# Nanobody substitutions against an actinomycete GGDEF domain-containing protein

The target was a GGDEF domain-containing protein from Actinomycetes.

Target sequence: MTREPFTPTVRSQTDLEAAWRRLMGPWSFGGQSVWMMLIVDDVPLPQLTEITETDEPDVQITANLAALLRRLEDDVVPGARFAFLLSRPGSGFITALDRRRASALYDAARAAAVSCEVVHLATKGAIRPIPPDELDALAPTA

Starting nanobody, numbered sequentially: DVQLVESGGGLVQPGGSLRLSCAASESISVHSLYAWYRQGPGEQRELVAVIIGGGITAYADSVKGRFTISRDNAKNMVYLLMSNLRPEDTAVYYCNRNLTGPWGQGTQVTVSS

Predicted complex (target, then binder):
Amino acid sequence: MTREPFTPTVRSQTDLEAAWRRLMGPWSFGGQSVWMMLIVDDVPLPQLTEITETDEPDVQITANLAALLRRLEDDVVPGARFAFLLSRPGSGFITALDRRRASALYDAARAAAVSCEVVHLATKGAIRPIPPDELDALAPTA
Amino acid sequence: DVQLVESGGGLVQPGGSLRLSCAASESISVHSLYAWYRQGPGEQRELVAVIIGGGITAYADSVKGRFTISRDNAKNMVYLLMSNLRPEDTAVYYCNRNLTGPWGQGTQVTVSS
Repeated sequence: MTREPFTPTVRSQTDLEAAWRRLMGPWSFGGQSVWMMLIVDDVPLPQLTEITETDEPDVQITANLAALLRRLEDDVVPGARFAFLLSRPGSGFITALDRRRASALYDAARAAAVSCEVVHLATKGAIRPIPPDELDALAPTA
Repeated sequence: DVQLVESGGGLVQPGGSLRLSCAASESISVHSLYAWYRQGPGEQRELVAVIIGGGITAYADSVKGRFTISRDNAKNMVYLLMSNLRPEDTAVYYCNRNLTGPWGQGTQVTVSS
């Protein structure tokens, strides 16, 4: 009999949120970070990547992230789906800065032409999605 | 506030080797991203090599097979081993963990005959 210590399958937002809850340890964040998960054939790679950010995203972060994603997609994990989790201290109320941070991640994935899952926000005791359609209620068209 | 200081650059002949070092002021994490960038005269800064969680590495096409990024957590160091150097590798090399600045002074690598 084989016991499965960790073999999640991620095919939905609900699966992805559950995977984040399983892979993230106790949520006690001293500062802002971005966590990256690589999903190959619906299975997350077990090692997460942390990218420490400044408070405000800018065009340079987006460009550098896009270059990274392109290299990973081309040479390491062809066909991977990328998933991001924003972590920070404080309450789980989504702020304007949280939306700008998520927007920068979506922009980087789009620029890199890679598959990007819904971005999540992690705060003390909470994980929740930030879908692309919640980033800018005033600009519904591309 | 993590500080990263680059060193190990120099003048080298084509075909030569150098190892660049990136000293971190805090412990190196197995989850953290570390990257080397370079900027040639009048050029934009470009990603050269990256090491991500799990020790996965990726490289720009121009350096693939010649450069190796690694880390030594015990010494709080990230390295870029450069082999078979070419004149077009001449640049200031920067180490960073944030995919953006602030950038240090970098370390100059000059490849010429």

All structures and binding effects described here were computed, not measured.

## S32→N, G53→S, T100→S

The mutant S32→N, G53→S, T100→S was predicted to strengthen binding and became the incumbent. In CDR1, S32 had only grazed target E50, whereas N32 hydrogen-bonded to its backbone and to target T52. In CDR2, S53 kept glycine's backbone bond to target T49, adding packing against Q47 and T49 and a bond to the L48 backbone. CDR3 position 100 still touched target I61. The new polar contacts probably helped, though no substitution was tested alone.

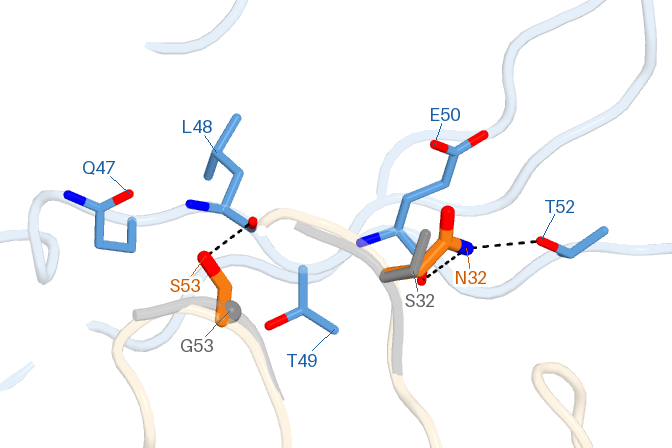
G53→S and S32→N beside target Q47, L48, T49, E50 and T52, with old side chains gray, new ones orange and target residues blue. Dashes in these pictures mark polar contacts in a single prediction; only those that persist from model to model count as bonds in the text.

## N32→H, A58→V

The calculation favored N32→H with A58→V, and both were carried forward. H32 retained asparagine's hydrogen bonds, added one to the target T52 backbone and lay against E50, I51 and T52. A ring that both packs and hydrogen-bonds plausibly suited this exposed strand. In CDR2, V58 extended alanine's contact with target R71 to L72, while binder R97 lost some contact with target T52.

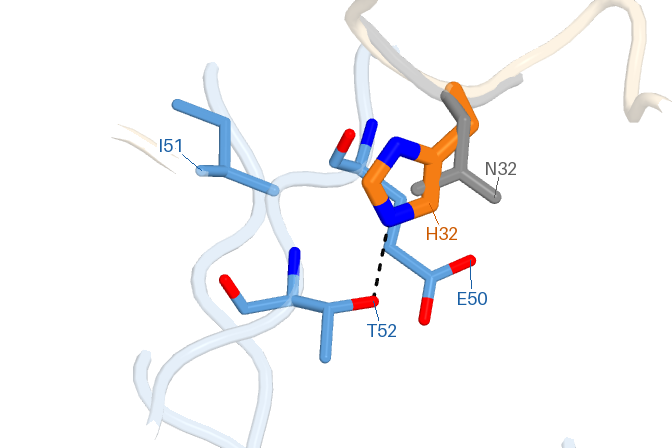
N32→H beside target E50, I51 and T52.

## H31→N, L33→D, G54→P

Combining H31→N, L33→D and G54→P was predicted to be very harmful. No reliable binding mode emerged. Binder H31 and L33 had paired with the target E50 backbone, and L33 had covered target I51. Placing a charge against that hydrophobic residue may have been costly, though proline could also have distorted CDR2.

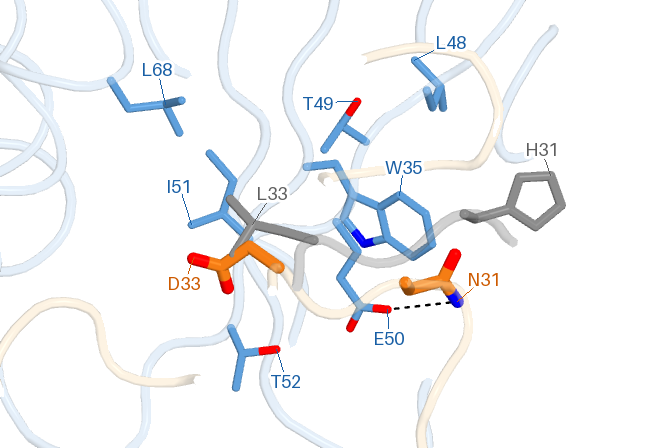
L33→D and H31→N near target W35, E50, I51 and L68.

## L33→F, V58→F

The L33→F, V58→F mutant was strongly disfavored by the calculation. Both rings kept the earlier contacts and also reached target L68, but binder H32 lost its bonds to the target backbone and its packing on I51. Crowding around the target helix may have shifted CDR1.

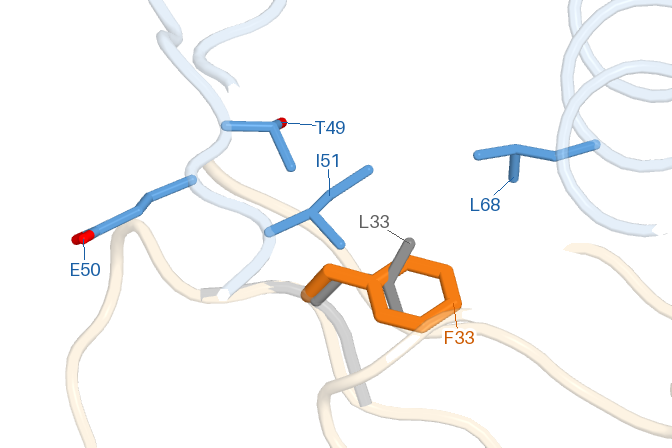
L33→F with target T49, E50, I51 and L68.

## H32→Y, S100→Y

Together, H32→Y and S100→Y were predicted to weaken binding greatly. Y32 merely rested on target E50, without histidine's hydrogen bonds. Y100 reached beyond target I61 to E53 and D55 and bonded to the T54 and D55 backbone, but these loop contacts apparently could not replace those lost on the strand.

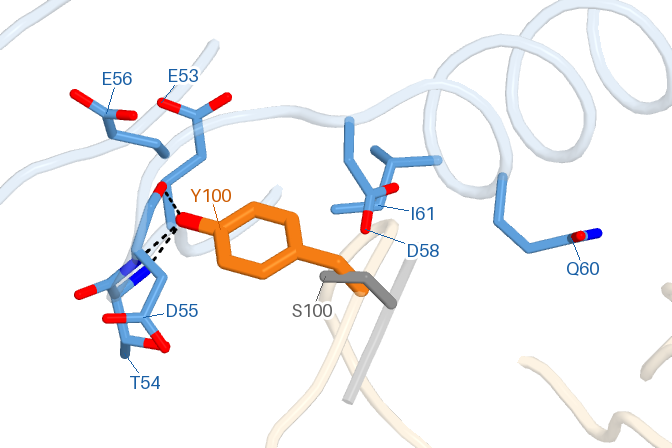
S100→Y near target E53, T54, D55 and I61.

## S53→G, G54→S, N98→L

The calculation disfavored S53→G, G54→S and N98→L. Returning to glycine removed the packing on target Q47 and T49 and the bond to L48, consistent with a useful role for S53. Binder S54 remained peripheral, and L98 in CDR3 gained packing on target T52.

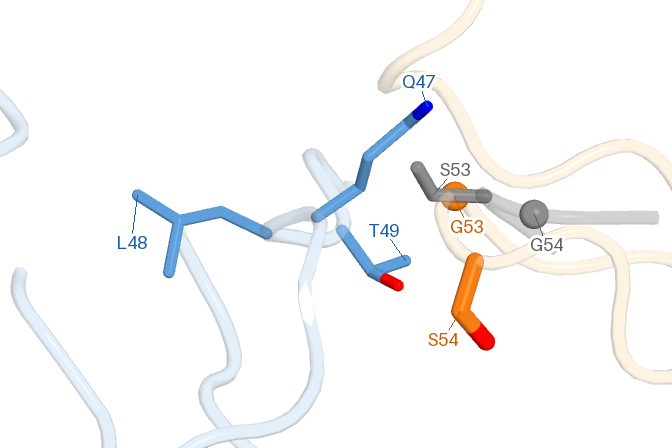
S53→G and G54→S beside target Q47, L48 and T49.

## H32→I, L33→V, Y59→S

Binding was predicted to weaken sharply with H32→I, L33→V and Y59→S. I32, whose side chain cannot hydrogen-bond, kept only packing on target E50, the likeliest cause. V33 preserved leucine's contacts, and binder position 59 stayed at the fringe of target R71 and D75.

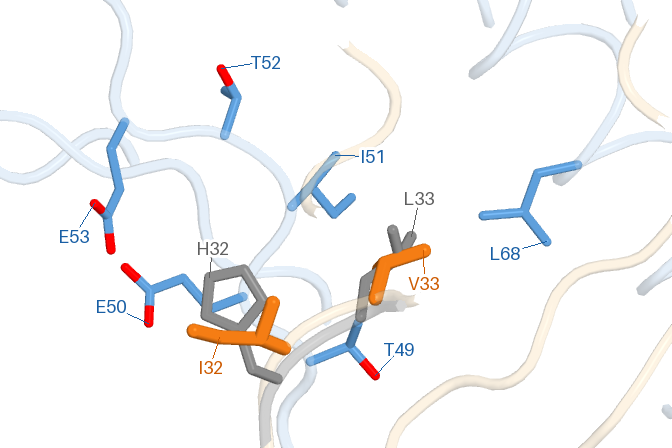
H32→I and L33→V along target T49, E50, I51 and T52.

## S53→N, V58→I

S53→N paired with V58→I was predicted to be harmful. N53 still bonded to the target L48 backbone but lost both packing and bonding with T49, perhaps because the longer side chain fitted less closely. I58 added target L68 to valine's contacts without rescuing the mutant.

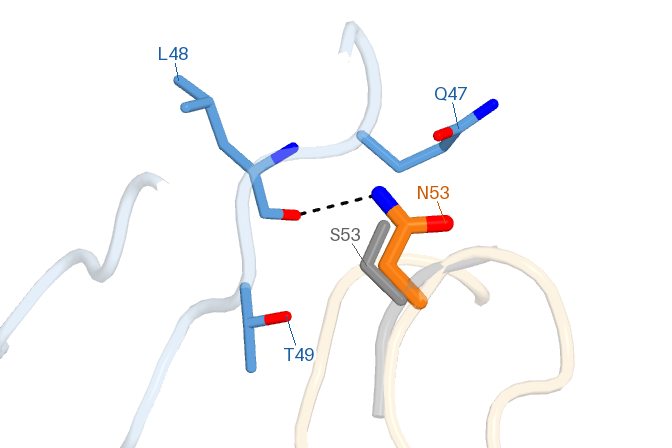
S53→N beside target Q47, L48 and T49.

## S53→T, G54→P, S100→T

The mutant carrying S53→T, G54→P and S100→T was predicted to weaken binding. T53 kept only packing on target Q47, P54 made no lasting contact, and T100 loosened from target I61. Binder H32 also lost its bonds to the target backbone. Branching at 53 or rigidity at 54 may have disturbed the fit along the strand.

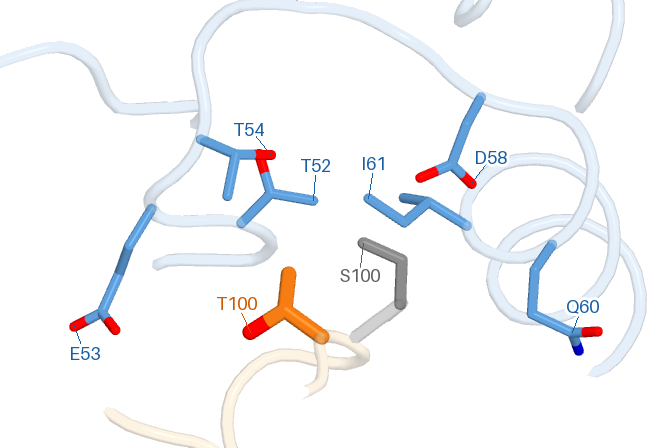
S100→T near target T52, E53, T54 and I61.

## H31→Y, P102→V

H31→Y with P102→V was disfavored by the calculation. Y31 kept the backbone pairing with target E50 and added packing on W35 and L48, while V102 in CDR3 lost proline's faint contact with target T54. Binder H32 gave up its bonds to the target backbone, possibly outweighing the aromatic gain.

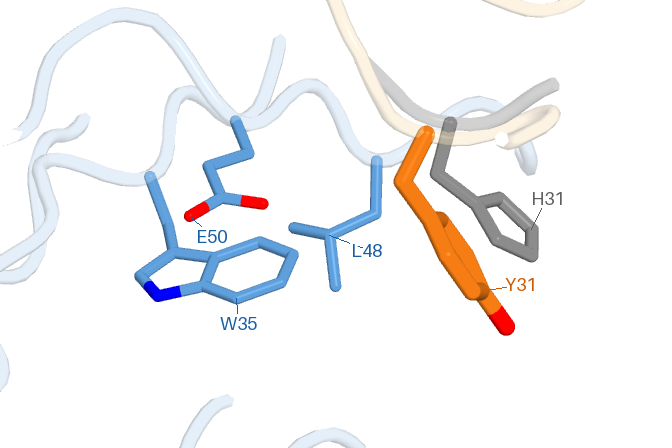
H31→Y with target W35, L48 and E50.

## Y59→P, L99→F

The substitutions Y59→P and L99→F were predicted to be harmful. In CDR3, L99 had nestled among target I51, I61, N64 and L65. F99 additionally reached L68 but lost the backbone bond to N64, suggesting that the ring sat differently. Binder P59 remained marginal, and H32 again lost its bonds to the target backbone.

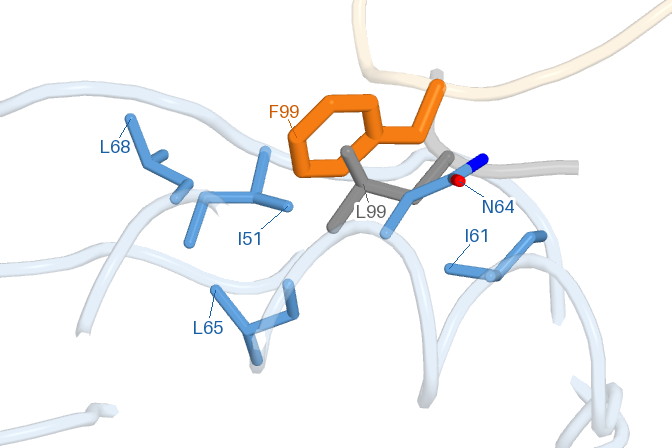
L99→F among target I51, I61, N64, L65 and L68.

## R97→F, L99→N, S100→T

The calculation heavily disfavored R97→F, L99→N and S100→T. The mutant could not be placed reliably on the target. Phenylalanine cannot reproduce arginine's side-chain hydrogen bonding, and R97 had bonded to target T52. Asparagine is also a poor match for the largely hydrophobic site of binder L99. Either change could have contributed.

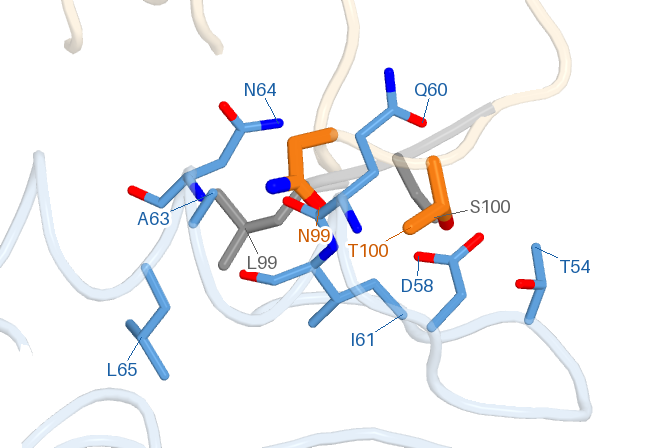
L99→N and S100→T laid onto the incumbent's pose, near target Q60, I61, N64 and L65.

## I52→T, G101→S

Weaker binding was predicted for I52→T with G101→S. In CDR2, I52 had bridged target T49 and L72, whereas the smaller, polar threonine only brushed T49. S101 in CDR3 made no lasting contact, and binder H32 lost part of its hold. The missing hydrophobic bridge offered a plausible explanation.

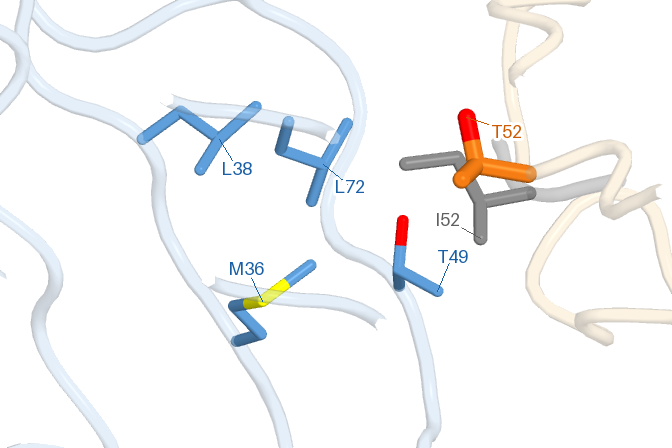
I52→T near target M36, L38, T49 and L72.

## V50→Q, S53→L, S100→L

The combination V50→Q, S53→L, S100→L was predicted to be severely harmful. L53 packed along target Q47 to T49 but lacked serine's bond to L48. In CDR2, Q50 placed a polar group against target L68, which binder L47 no longer touched. L100 added target Q60. The unmatched polarity and lost hydrogen bond may both have mattered.

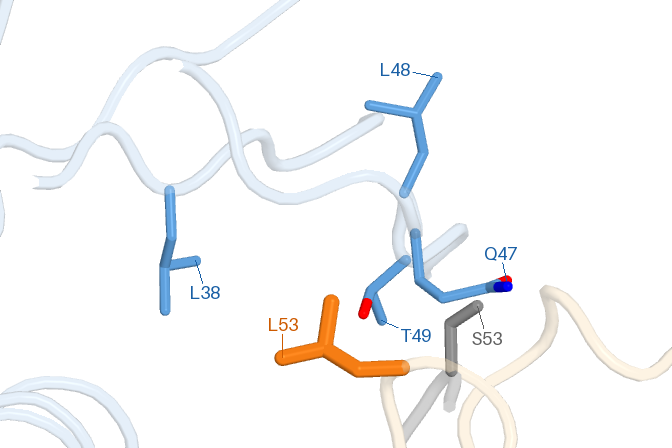
S53→L near target L38, Q47, L48 and T49.

## I52→V, V58→I, G101→L

I52→V, V58→I and G101→L were together predicted to weaken binding substantially. V52 kept target T49 but no longer reached L72, I58 matched valine's contacts, and L101 gained target I61. Binder H32 lost packing and a bond to the target E50 backbone. Shortening residue 52 may again have hurt, though the contacts did not explain the size of the drop.

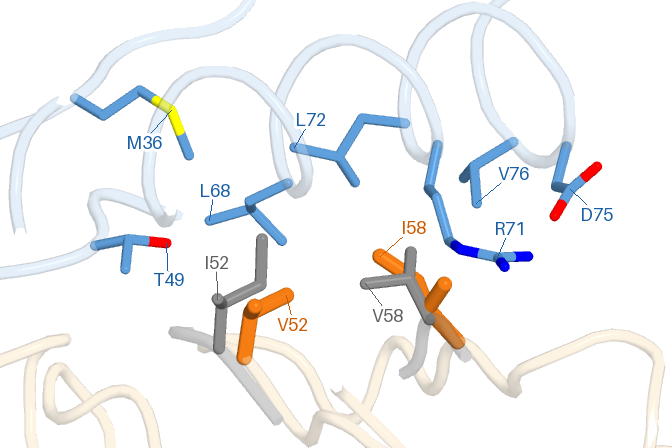
V58→I and I52→V near target T49, L68, R71 and L72.

## H32→S, S53→N, S100→T

The calculation disfavored H32→S, S53→N and S100→T. S32 only skimmed target E50, and N53 again lost target T49. T100 stayed on target I61, although binder L99 lost that contact. Poorer engagement of the strand was the likely cause.

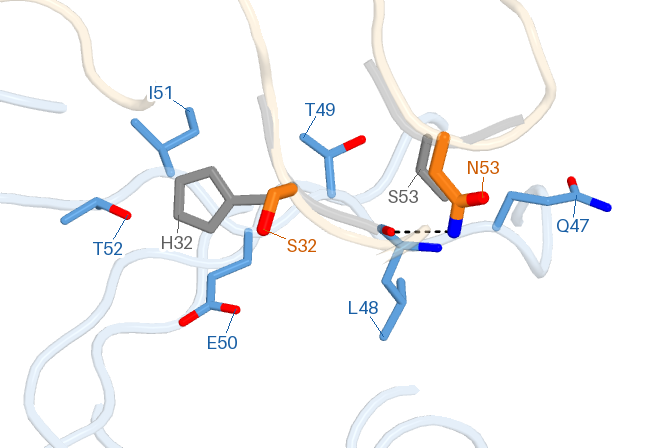
S53→N and H32→S along target Q47 to T52.

## Final design

The best design was the second mutant, carrying S32→H, G53→S, A58→V and T100→S relative to the start. It was predicted to bind much more strongly than the starting nanobody, with a confidently modelled interface.

Final sequence: DVQLVESGGGLVQPGGSLRLSCAASESISVHHLYAWYRQGPGEQRELVAVIISGGITVYADSVKGRFTISRDNAKNMVYLLMSNLRPEDTAVYYCNRNLSGPWGQGTQVTVSS

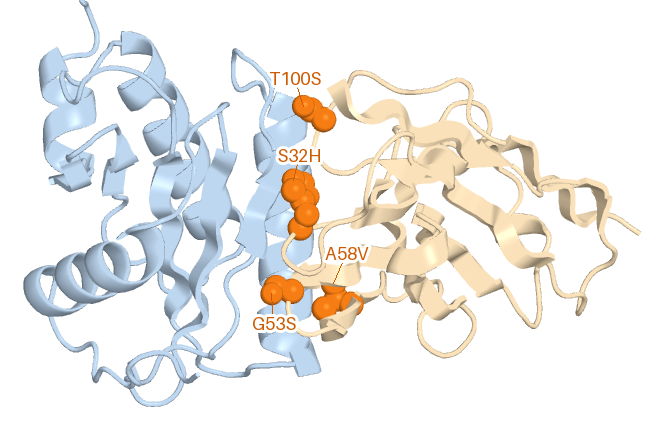
The final complex, with the target pale blue, the binder pale orange and side chains that differ from the start as orange spheres.

## What the target wants

The predictions favored close hydrogen bonding along target residues 47 to 52. Binder H31 and L33 paired with the E50 backbone, H32 supplied both packing and hydrogen bonds, and R97 bonded to T52. At binder position 53, a small serine reached the target L48 backbone while staying close to T49.

Against the target helix and neighboring strand, the favored binder residues were medium-sized and aliphatic: L33 on I51, L47 and V50 on L68, I52 and V58 on L72, I56 on V76, and L99 among I51, I61 and L65. Binder Y37 rested on target N64, while framework D61 and K64 formed salt bridges with target R71 and D75.

The predictions argued against phenylalanine at binder positions 33, 58 and 99, polar replacements in the hydrophobic patch, shortening I52, and replacing H32 or S53. Extra contacts repeatedly failed to help when H32 lost its hold. Because every mutant combined substitutions, these preferences for individual positions remain inferences.